Designing an antibody against gibberellin-regulated protein 13

Target, gibberellin-regulated protein 13 from Arabidopsis thaliana: AHMHFLINVCAECETKSAIPPLLECGPRCGDRCSNTQYKKPCLFFCNKCCNKCLCVPPGTYGNKQVCPCYNNWKTKSGGPKCP

Starting antibody Fv (chains prefixed H: and L:, each numbered sequentially): VH: EVQLVESGGGLVQPGGSLRLSCAASGFTIDGNFMNWVRQAPGKGLEWVGEITNLNGYITTHYAESVKGRFTISRDDSKNSLYLQMNSLKTEDTAVYYCARESLAFTEEDRKLAAEAPWGQGTTVTVSS VL: DIVMTQTPLSLSVTPGQPASISCKSSQSLVYLNTYTKLNWVLQKPGQSPQRLIYEASNRASGVPDRFSGSGSGTDFTLKISRVEAEDVGVYYCMQTLGDDTFGQGTKLEIK

Predicted structure:
């Protein structure tokens, strides 16, 4: 039987890119903001954005394409709102 | 009308302990960055520490001068925060204020930031 | 820590005249190229501190429009267009980008 080698890659993608459960914004934002010297504003905006979008990008930076609502939310001046 | 009221100050000997309270009304301390700030007699304002709880993620940070001796805590049922001060020194003599941090980043947050209150203060005197 | 430096440390002003206070930070207070984490706080004689300005230029509730804040990056200014007797006190800039730090304060007195 041919092993679907892509299953292993998909399992890793699902593990790393999975949309977080609705009730985990706090811990997910804690992880997201764990590597910044600007932790206070990072935590504030990450939680504000997660409360609206129910999604936090994986990792401490980038990967915002996983969370379109989070990625697309801009300030009135046009800059990103969500870290 | 948002308000913060500190209490629990008093006279204490060096090495002693004291617990300050800060009761909030007009807003919930949950979801906010809450600070303790002190002012020694005749001196400027000095940040002491901060506590927040954002979606169950709690952080505390302390000034180096108080780290290991002071602990900030909160009680959501009383909408209050506390400053437990141990191993007090004469240089801890000050008026202690609690304050809500102004973190206005957008116009959507304008009301919260515009009303970021300070309490009236409570006096701690550490003296033999 | 982010160091906040105020000048002057003391002002003596005739009522009705303008006043200007400078505040410089040891690093940029701009977050996400959009937010400026600079506040101005006033402590009147015998009173607790009160917030005057947040986000460098926005007046807190109840603050008269004769108070204005400006600046960005590392250089900030608080201006009072016409000083009144009730404006006496010590003015602090403070940053909220990191753990809060305050300038030394500027004492404003009426001449």
């Amino acid at each position: 039987a041919h092993m679907h080698f892509l299953i292993n890659v998909c399992a890793e993608c699902e593990t790393k890119s999975a949309i977080p459960p609705l009730l985990e914004c706090g811990p997910r934002c804690g992880d997201r903001c764990s590597n910044t010297q600007y932790k206070k504003p990072c935590l504030f905006f990450c939680n504000k954005c997660c409360n609206k979008c129910l999604c936090v990008p994986p990792g401490t930076y980038g990967n915002k394409q996983v969370c379109p609502c989070y990625n697309n939310w801009k300030t009135k001046s046009g800059g990103p709102k969500c870290p | 009308e948002v308000q913060l009221v500190e209490s629990g100050g008093g006279l204490v000997q060096p090495g002693g302990s004291l617990r300050l309270s800060c009761a909030a009304s007009g807003f919930t301390i949950d979801g906010n960055f809450m600070n303790w700030v002190r002012q020694a007699p005749g001196k400027g304002l000095e940040w002491v520490g901060e506590i927040t709880n954002l979606n169950g993620y709690i952080t505390t940070h302390y000034a180096e001068s108080v780290k290991g001796r002071f602990t900030i805590s909160r009680d959501d049922s009383k909408n209050s925060l506390y400053l437990q001060m141990n191993s007090l020194k004469t240089e801890d003599t000050a008026v202690y204020y609690c304050a809500r941090e102004s973190l206005a980043f957008t116009e959507e947050d304008r009301k919260l930031a515009a009303e970021a209150p300070w309490g009236q203060g409570t006096t701690v005197t550490v003296s033999s | 820590d982010i160091v906040m430096t105020q000048t002057p440390l003391s002002l003596s002003v005739t009522p009705g005249q303008p006043a200007s206070i400078s505040c410089k930070s040891s690093q940029s207070l701009v977050y996400l190229n959009t937010y400026t984490k600079l506040n101005w706080v006033l402590q009147k004689p015998g009173q607790s501190p009160q917030r005057l300005i947040y986000e460098a230029s926005n007046r807190a509730s109840g603050v008269p429009d004769r108070f204005s804040g400006s600046g960005s990056g590392t250089d900030f200014t608080l201006k009072i267009s016409r000083v009144e007797a009730e404006d006496v006190g010590v003015y602090y800039c403070m940053q909220t980008l990191g753990d809060d730090t305050f300038g030394q304060g500027t004492k404003l007195e009426i001449k």

Nothing here comes from an assay; every structure and every effect on binding is a computed prediction.

1. Is H:Asn55Tyr + H:Asp109Glu + L:Leu97Glu a tighter or a looser binder than the starting baseline? H:Asn55 touches the target's Cys25 and hydrogen-bonds to its Asn47 and Asn51, H:Asp109 forms a salt bridge with Lys48, and L:Leu97 meets Tyr38. Probably looser, by prediction, so the baseline stays. The pose shifts, and although L:Glu97 gains backbone hydrogen bonds to Lys39 and Lys40, losing the heavy chain's polar links may cost more.

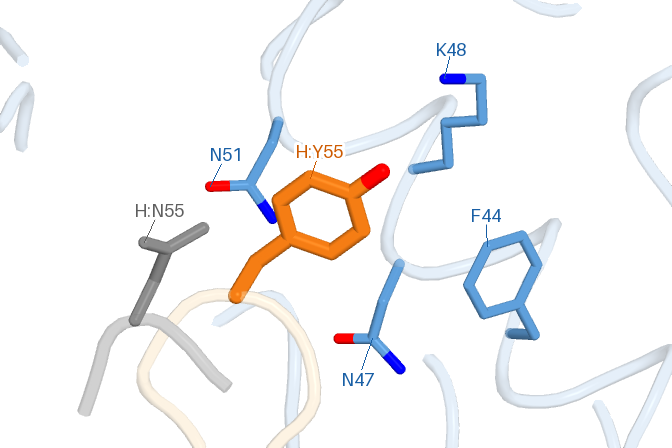
H:Asn55Tyr near target Asn47, Lys48 and Asn51, with the old binder overlaid on the new pose (old side chain gray, new orange, target blue). Dashes in these pictures mark polar contacts in a single prediction; a bond that most other predictions lack is treated as absent in the text.

2. Where does H:Tyr57Leu + H:Phe105Arg + L:Tyr35Met belong: stronger binder, weaker binder or no change? H:Tyr57 covers target Gly26, Gly30 and Leu43, H:Phe105 contacts Pro41, Phe44 and Phe45, and L:Tyr35 touches Phe45. Probably weaker, the model says. H:Leu57 only grazes the target, while H:Arg105 leaves Pro41 and Phe44 to hydrogen-bond with the Pro80 and Lys81 backbone. Removing aromatic rings from a nonpolar surface plausibly hurts, though no substitution is isolated.

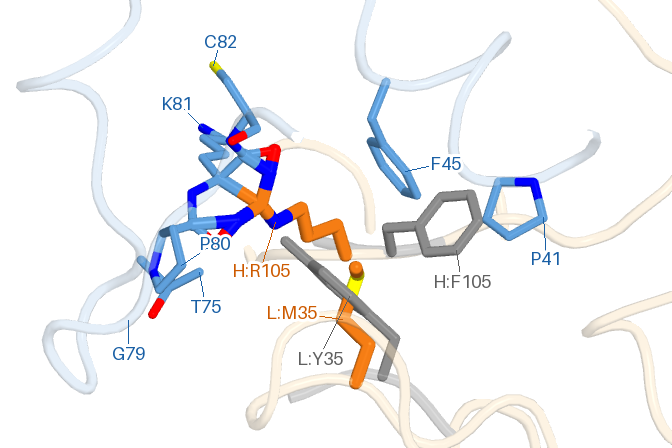
H:Phe105Arg and L:Tyr35Met with target Pro41, Phe45, Pro80 and Lys81.

3. Is H:Leu54Ile + H:Glu107Lys + H:Leu112Tyr a good or a bad idea for binding? H:Leu54 rests against target Leu43 and Asn47, H:Glu107 pairs with Lys76, and H:Leu112 has no lasting contact. Neither, really: predicted binding holds steady, and the baseline stays. H:Ile54 keeps the same neighbors, while H:Lys107 and H:Tyr112 find no stable partner. The lost Lys76 salt bridge seems dispensable here.

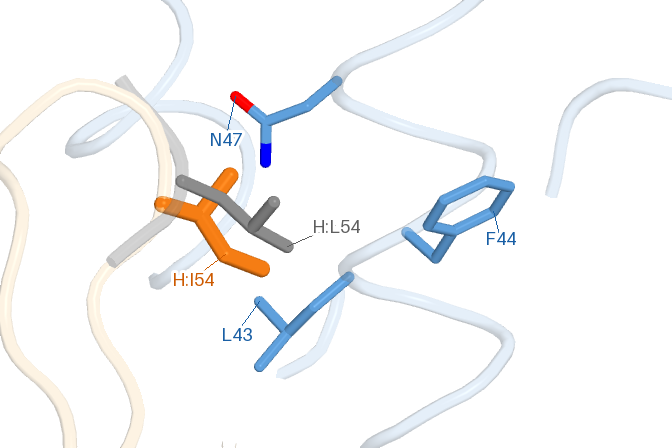
H:Leu54Ile beside target Leu43, Phe44 and Asn47.

4. True or false: H:Phe33Glu, which replaces a ring lying against target Lys40 and Phe44, makes a weaker binder? True, it is predicted to be weaker and is dropped. The model settles on no reliable pose, so the new contacts are unknown. A carboxylate is presumably a poor replacement for a ring that covers nonpolar surface, even with a lysine nearby.

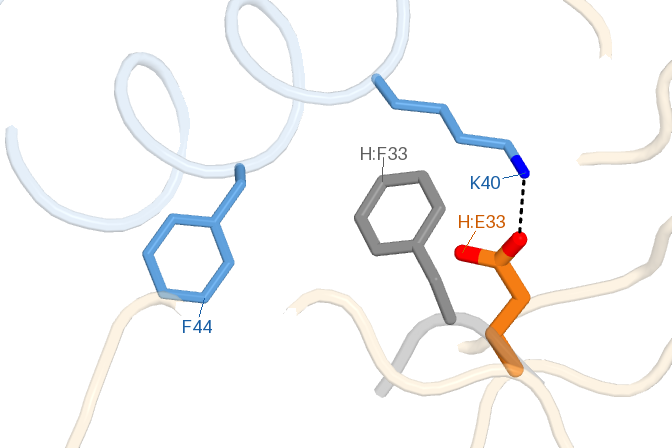
H:Phe33Glu with target Lys40 and Phe44.

5. Does H:Leu54Ile alone gain or lose affinity, given that the leucine touches target Leu43 and Asn47? It loses predicted affinity. Isoleucine keeps Asn47 but slips off Leu43, perhaps because it branches closer to the backbone. It keeps Leu43 in design 3, so its fit appears to depend on the accompanying substitutions.

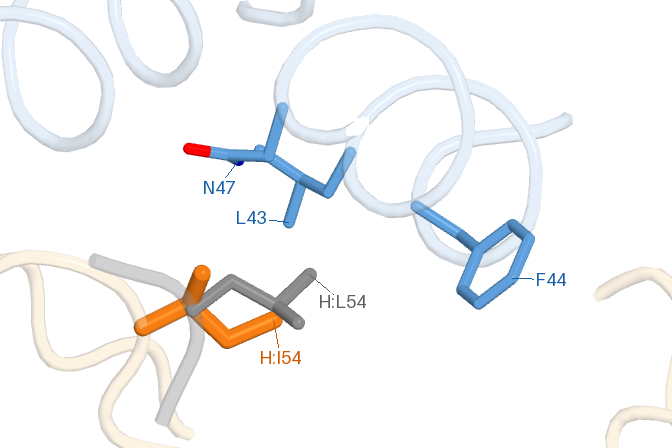
H:Leu54Ile near target Leu43, Phe44 and Asn47.

6. What is the likely effect of H:Glu50Asp + H:Asn55Leu + L:Gly98Glu? Target Lys40 has a salt bridge to H:Glu50 and a hydrogen bond to the L:Gly98 backbone, while H:Asn55 meets Cys25, Asn47 and Asn51. No real change is predicted, and the baseline stays. H:Asp50 preserves the salt bridge, H:Leu55 touches Cys25 and Asn47 without hydrogen bonds, and L:Glu98 skims Gln37 and Lys40. New contacts from H:Tyr57 to Phe5 and Leu6 may offset the losses.

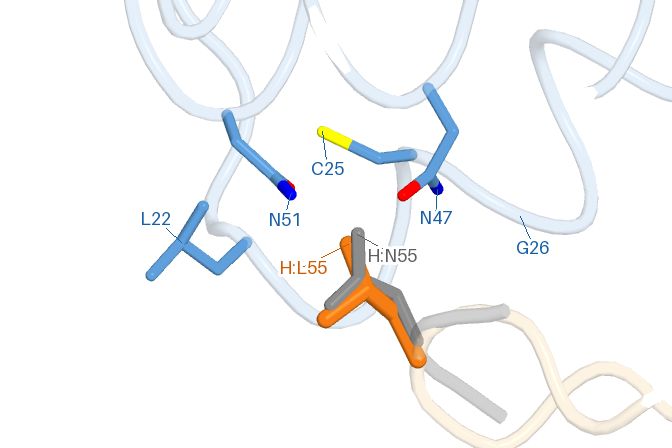
H:Asn55Leu near target Cys25, Asn47 and Asn51, with the old binder overlaid on the new pose.

7. Is H:Glu101Leu + L:Thr34Asp + L:Asp100Tyr tighter or looser than the baseline? H:Glu101 touches target Lys40, L:Asp100 forms a salt bridge with it, and L:Thr34 sits against Thr75. Looser, according to the model. L:Asp34 hydrogen-bonds to the loop from Thr75 to Ser77, but H:Leu101 disengages and L:Tyr100 merely leans on Lys40. Removing acids around that lysine probably outweighs any gain, even though L:Asp99 now pairs with it.

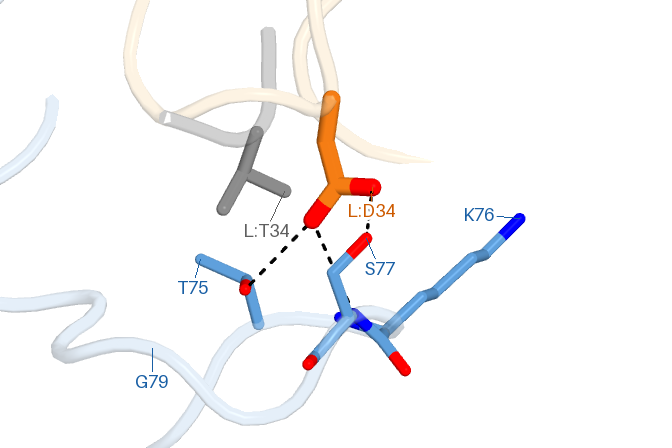
L:Thr34Asp with target Thr75, Lys76 and Ser77.

8. Which bin fits H:Asp109Tyr: stronger, weaker or no change? The aspartate touches target Phe44 and forms a salt bridge with Lys48. No change is predicted, so the aspartate stays. Tyrosine lies along Lys48 and hydrogen-bonds to it, suggesting that a neutral polar partner can stand in for a charged one here.

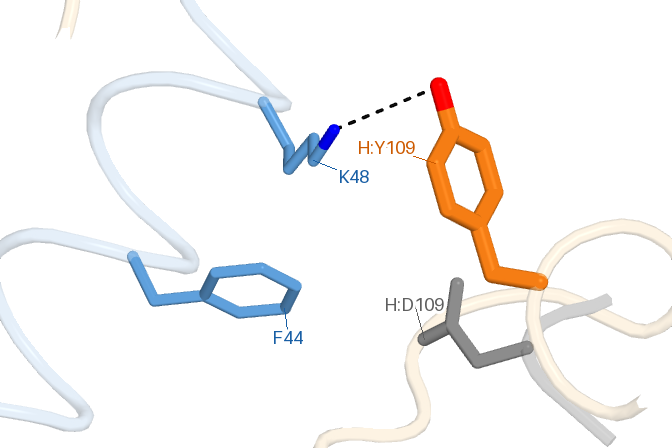
H:Asp109Tyr beside target Phe44 and Lys48.

9. Is H:Leu54Asn a good or a bad idea where leucine meets target Leu43 and Asn47? A bad idea by prediction, as binding drops. Asparagine retains Asn47 but loses Leu43, much as isoleucine does alone. A shorter, polar side chain probably cannot supply that hydrophobic contact.

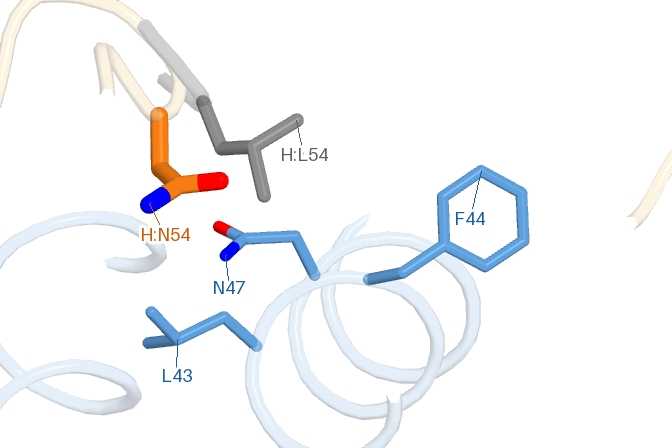
H:Leu54Asn with target Leu43, Phe44 and Asn47.

10. True or false: H:Leu54His + H:Phe105Met + H:Glu108Gln weakens binding? H:Leu54 touches target Leu43 and Asn47, H:Phe105 covers Pro41, Phe44 and Phe45, and H:Glu108 has no regular partner. Probably true, the model suggests. H:Met105 keeps the ring's neighbors, and H:His54 hydrogen-bonds to Asn47 but leaves Leu43, while H:Asn55 loses its own bond to Asn47. Position H:54 is a plausible cause, though the design does not isolate it.

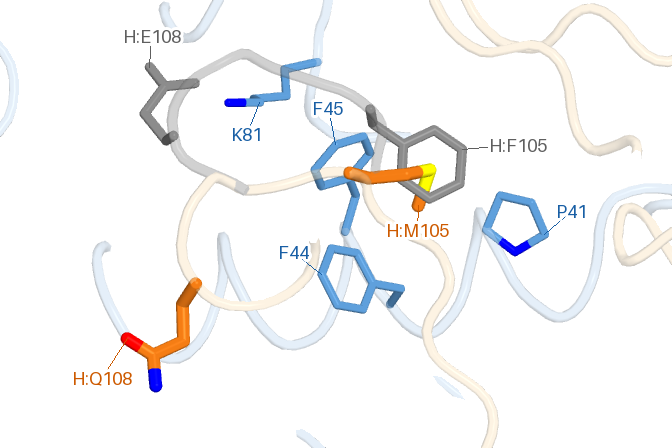
H:Phe105Met and H:Glu108Gln with target Pro41, Phe44 and Phe45.

11. Does L:Thr34Asp alone gain or lose affinity, where threonine rests on target Thr75? It gains predicted affinity and becomes the baseline. Aspartate keeps that contact and hydrogen-bonds to Thr75 and Ser77, whose hydroxyls likely suit a carboxylate. The loss in design 7 therefore seems to come from its other substitutions.

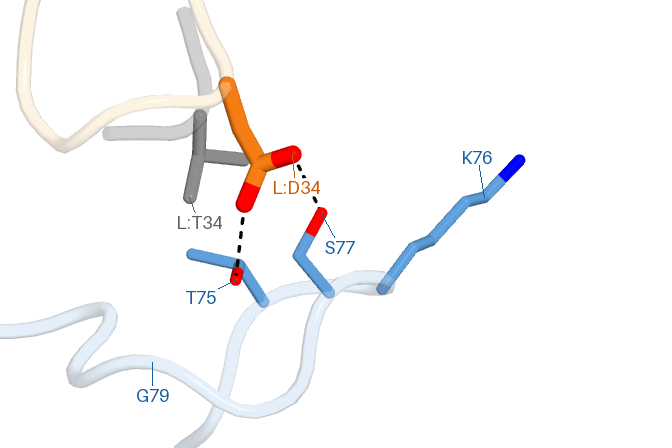
L:Thr34Asp beside target Thr75, Lys76 and Ser77.

12. What is the likely effect of H:Ala104Met, where alanine only brushes target Phe44 and Phe45? A gain in binding is predicted, and the substitution joins the baseline. Methionine makes equally faint contact, while elsewhere L:Asp34 gains a hydrogen bond to the Lys76 backbone. The contacts at H:104 do not explain the gain.

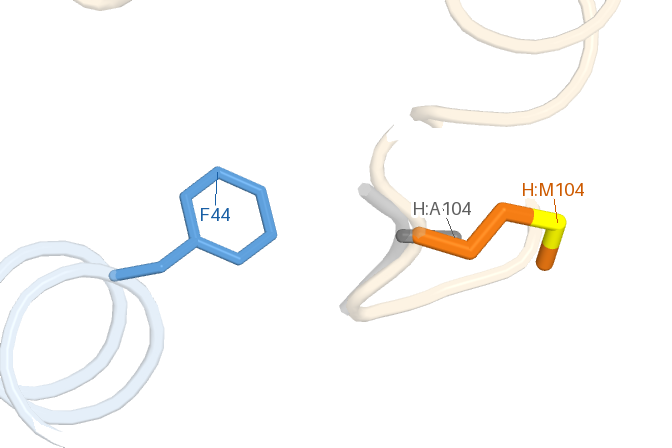
H:Ala104Met near target Phe44.

13. Is H:Glu101Leu tighter or looser than this baseline, in which the glutamate forms a salt bridge with target Lys40? Far looser, by prediction, so the glutamate stays. Leucine finds no lasting contact. Lys40 likely needs this acid to help balance its charge within the interface, which also fits design 7.

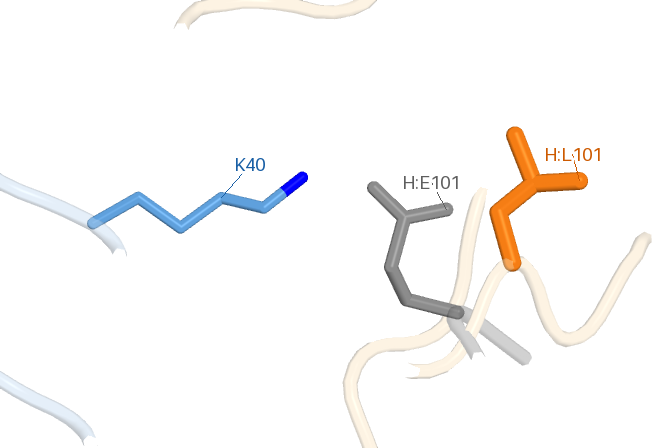
H:Glu101Leu with target Lys40.

14. Does H:Tyr57Leu + H:Leu103Trp + L:Asp100Trp sort as stronger, weaker or unchanged? H:Tyr57 covers target Gly26, Gly30 and Leu43, H:Leu103 touches Phe44, and L:Asp100 pairs with Lys40. Weaker in the model, so the baseline holds. H:Leu57 keeps Gly26 and Leu43, and H:Trp103 spreads over Pro41, Phe44 and Phe45, but L:Trp100 scarcely reaches Lys40. The lost salt bridge is a likely cause, though it is not tested alone.

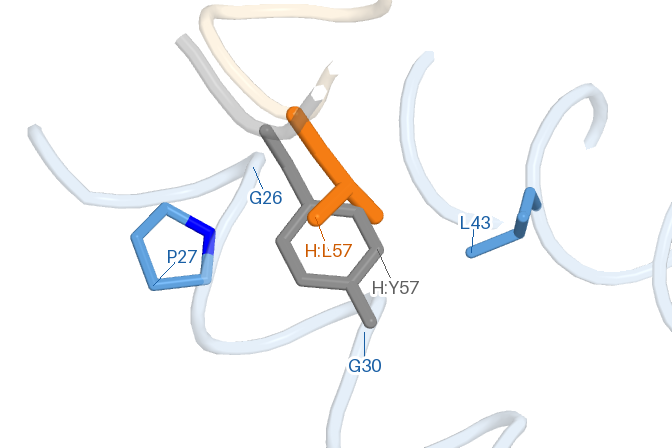
H:Tyr57Leu near target Gly26, Gly30 and Leu43.

15. Is the reversal L:Asp34Thr a good or a bad idea, with the aspartate hydrogen-bonded to target Thr75, Ser77 and the Lys76 backbone? A bad idea in the model: binding drops sharply, and the baseline stays. Threonine only grazes Ser77, and both H:Phe33 and H:Leu103 lose Phe44. In this background, releasing the loop may unsettle the wider interface.

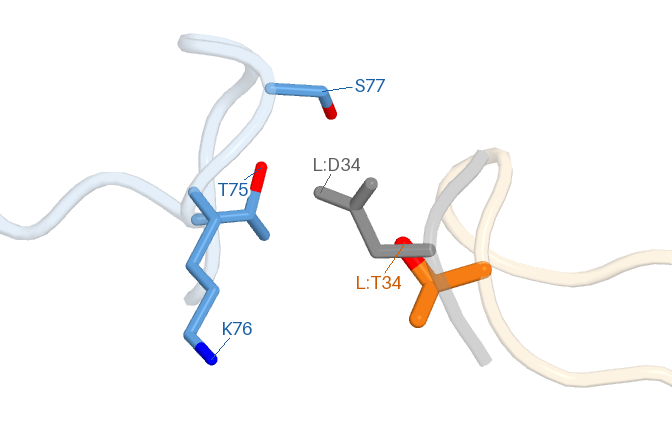
L:Asp34Thr with target Thr75, Lys76 and Ser77.

16. True or false: H:Tyr57Leu + H:Leu103Tyr + L:Asp34Ala makes a weaker binder? H:Tyr57 meets target Gly26, Gly30 and Leu43, H:Leu103 touches Phe44, and L:Asp34 bonds to the Thr75 to Ser77 loop. False: it is predicted to be slightly stronger and becomes the baseline. H:Leu57 keeps only Gly26 and L:Ala34 only Thr75, but H:Tyr103 spans Lys40, Pro41 and Phe44, and the L:Asn33 backbone hydrogen-bonds to Ser77. These gains may compensate for the aspartate, although no single substitution can be credited.

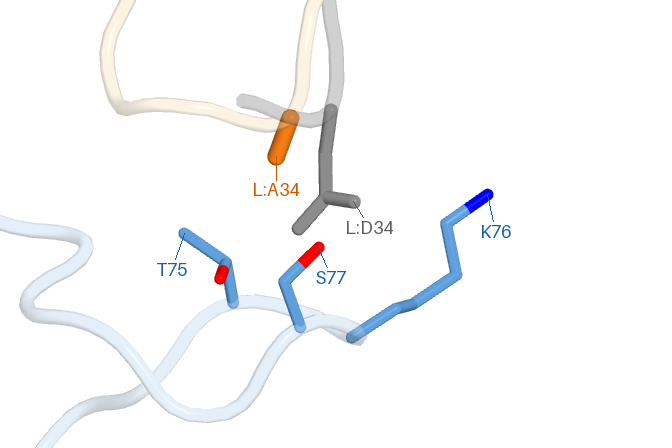
L:Asp34Ala beside target Thr75, Lys76 and Ser77.

Design 16 is the best overall and is predicted to bind far better than the start, from which it differs by H:Tyr57Leu + H:Leu103Tyr + H:Ala104Met + L:Thr34Ala.

Final sequence: VH: EVQLVESGGGLVQPGGSLRLSCAASGFTIDGNFMNWVRQAPGKGLEWVGEITNLNGLITTHYAESVKGRFTISRDDSKNSLYLQMNSLKTEDTAVYYCARESYMFTEEDRKLAAEAPWGQGTTVTVSS VL: DIVMTQTPLSLSVTPGQPASISCKSSQSLVYLNAYTKLNWVLQKPGQSPQRLIYEASNRASGVPDRFSGSGSGTDFTLKISRVEAEDVGVYYCMQTLGDDTFGQGTKLEIK

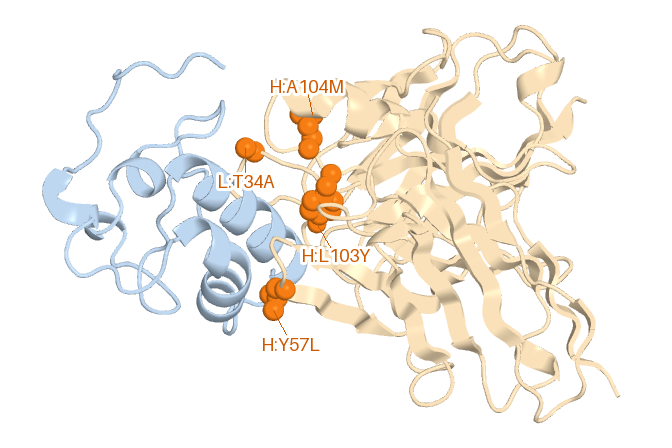
The final complex, with the target pale blue, the binder pale orange and side chains that differ from the start as orange spheres.

The predictions favor a binder that surrounds target Lys40 with acids at H:50, H:101 and L:100. The evidence is clearest for H:Glu101, while H:50 accepts aspartate in combination. They also favor aromatic cover for the nonpolar face formed by Pro41, Phe44 and Phe45, supplied by H:Phe33, H:Tyr103, H:Phe105, L:Tyr31 and L:Tyr35. Leucine is preferred at H:54, where it reaches Leu43, and methionine beats alanine at H:104 for reasons the contacts leave open.

At the target's Thr75 to Ser77 loop, the model prefers aspartate to threonine at L:34, yet accepts alanine alongside H:Leu57 and H:Tyr103. Target Lys48 takes either aspartate or tyrosine at H:109. The predictions argue against trading the acids around Lys40 for hydrophobic bulk, putting an acid at H:33, or giving up the contact between H:54 and Leu43.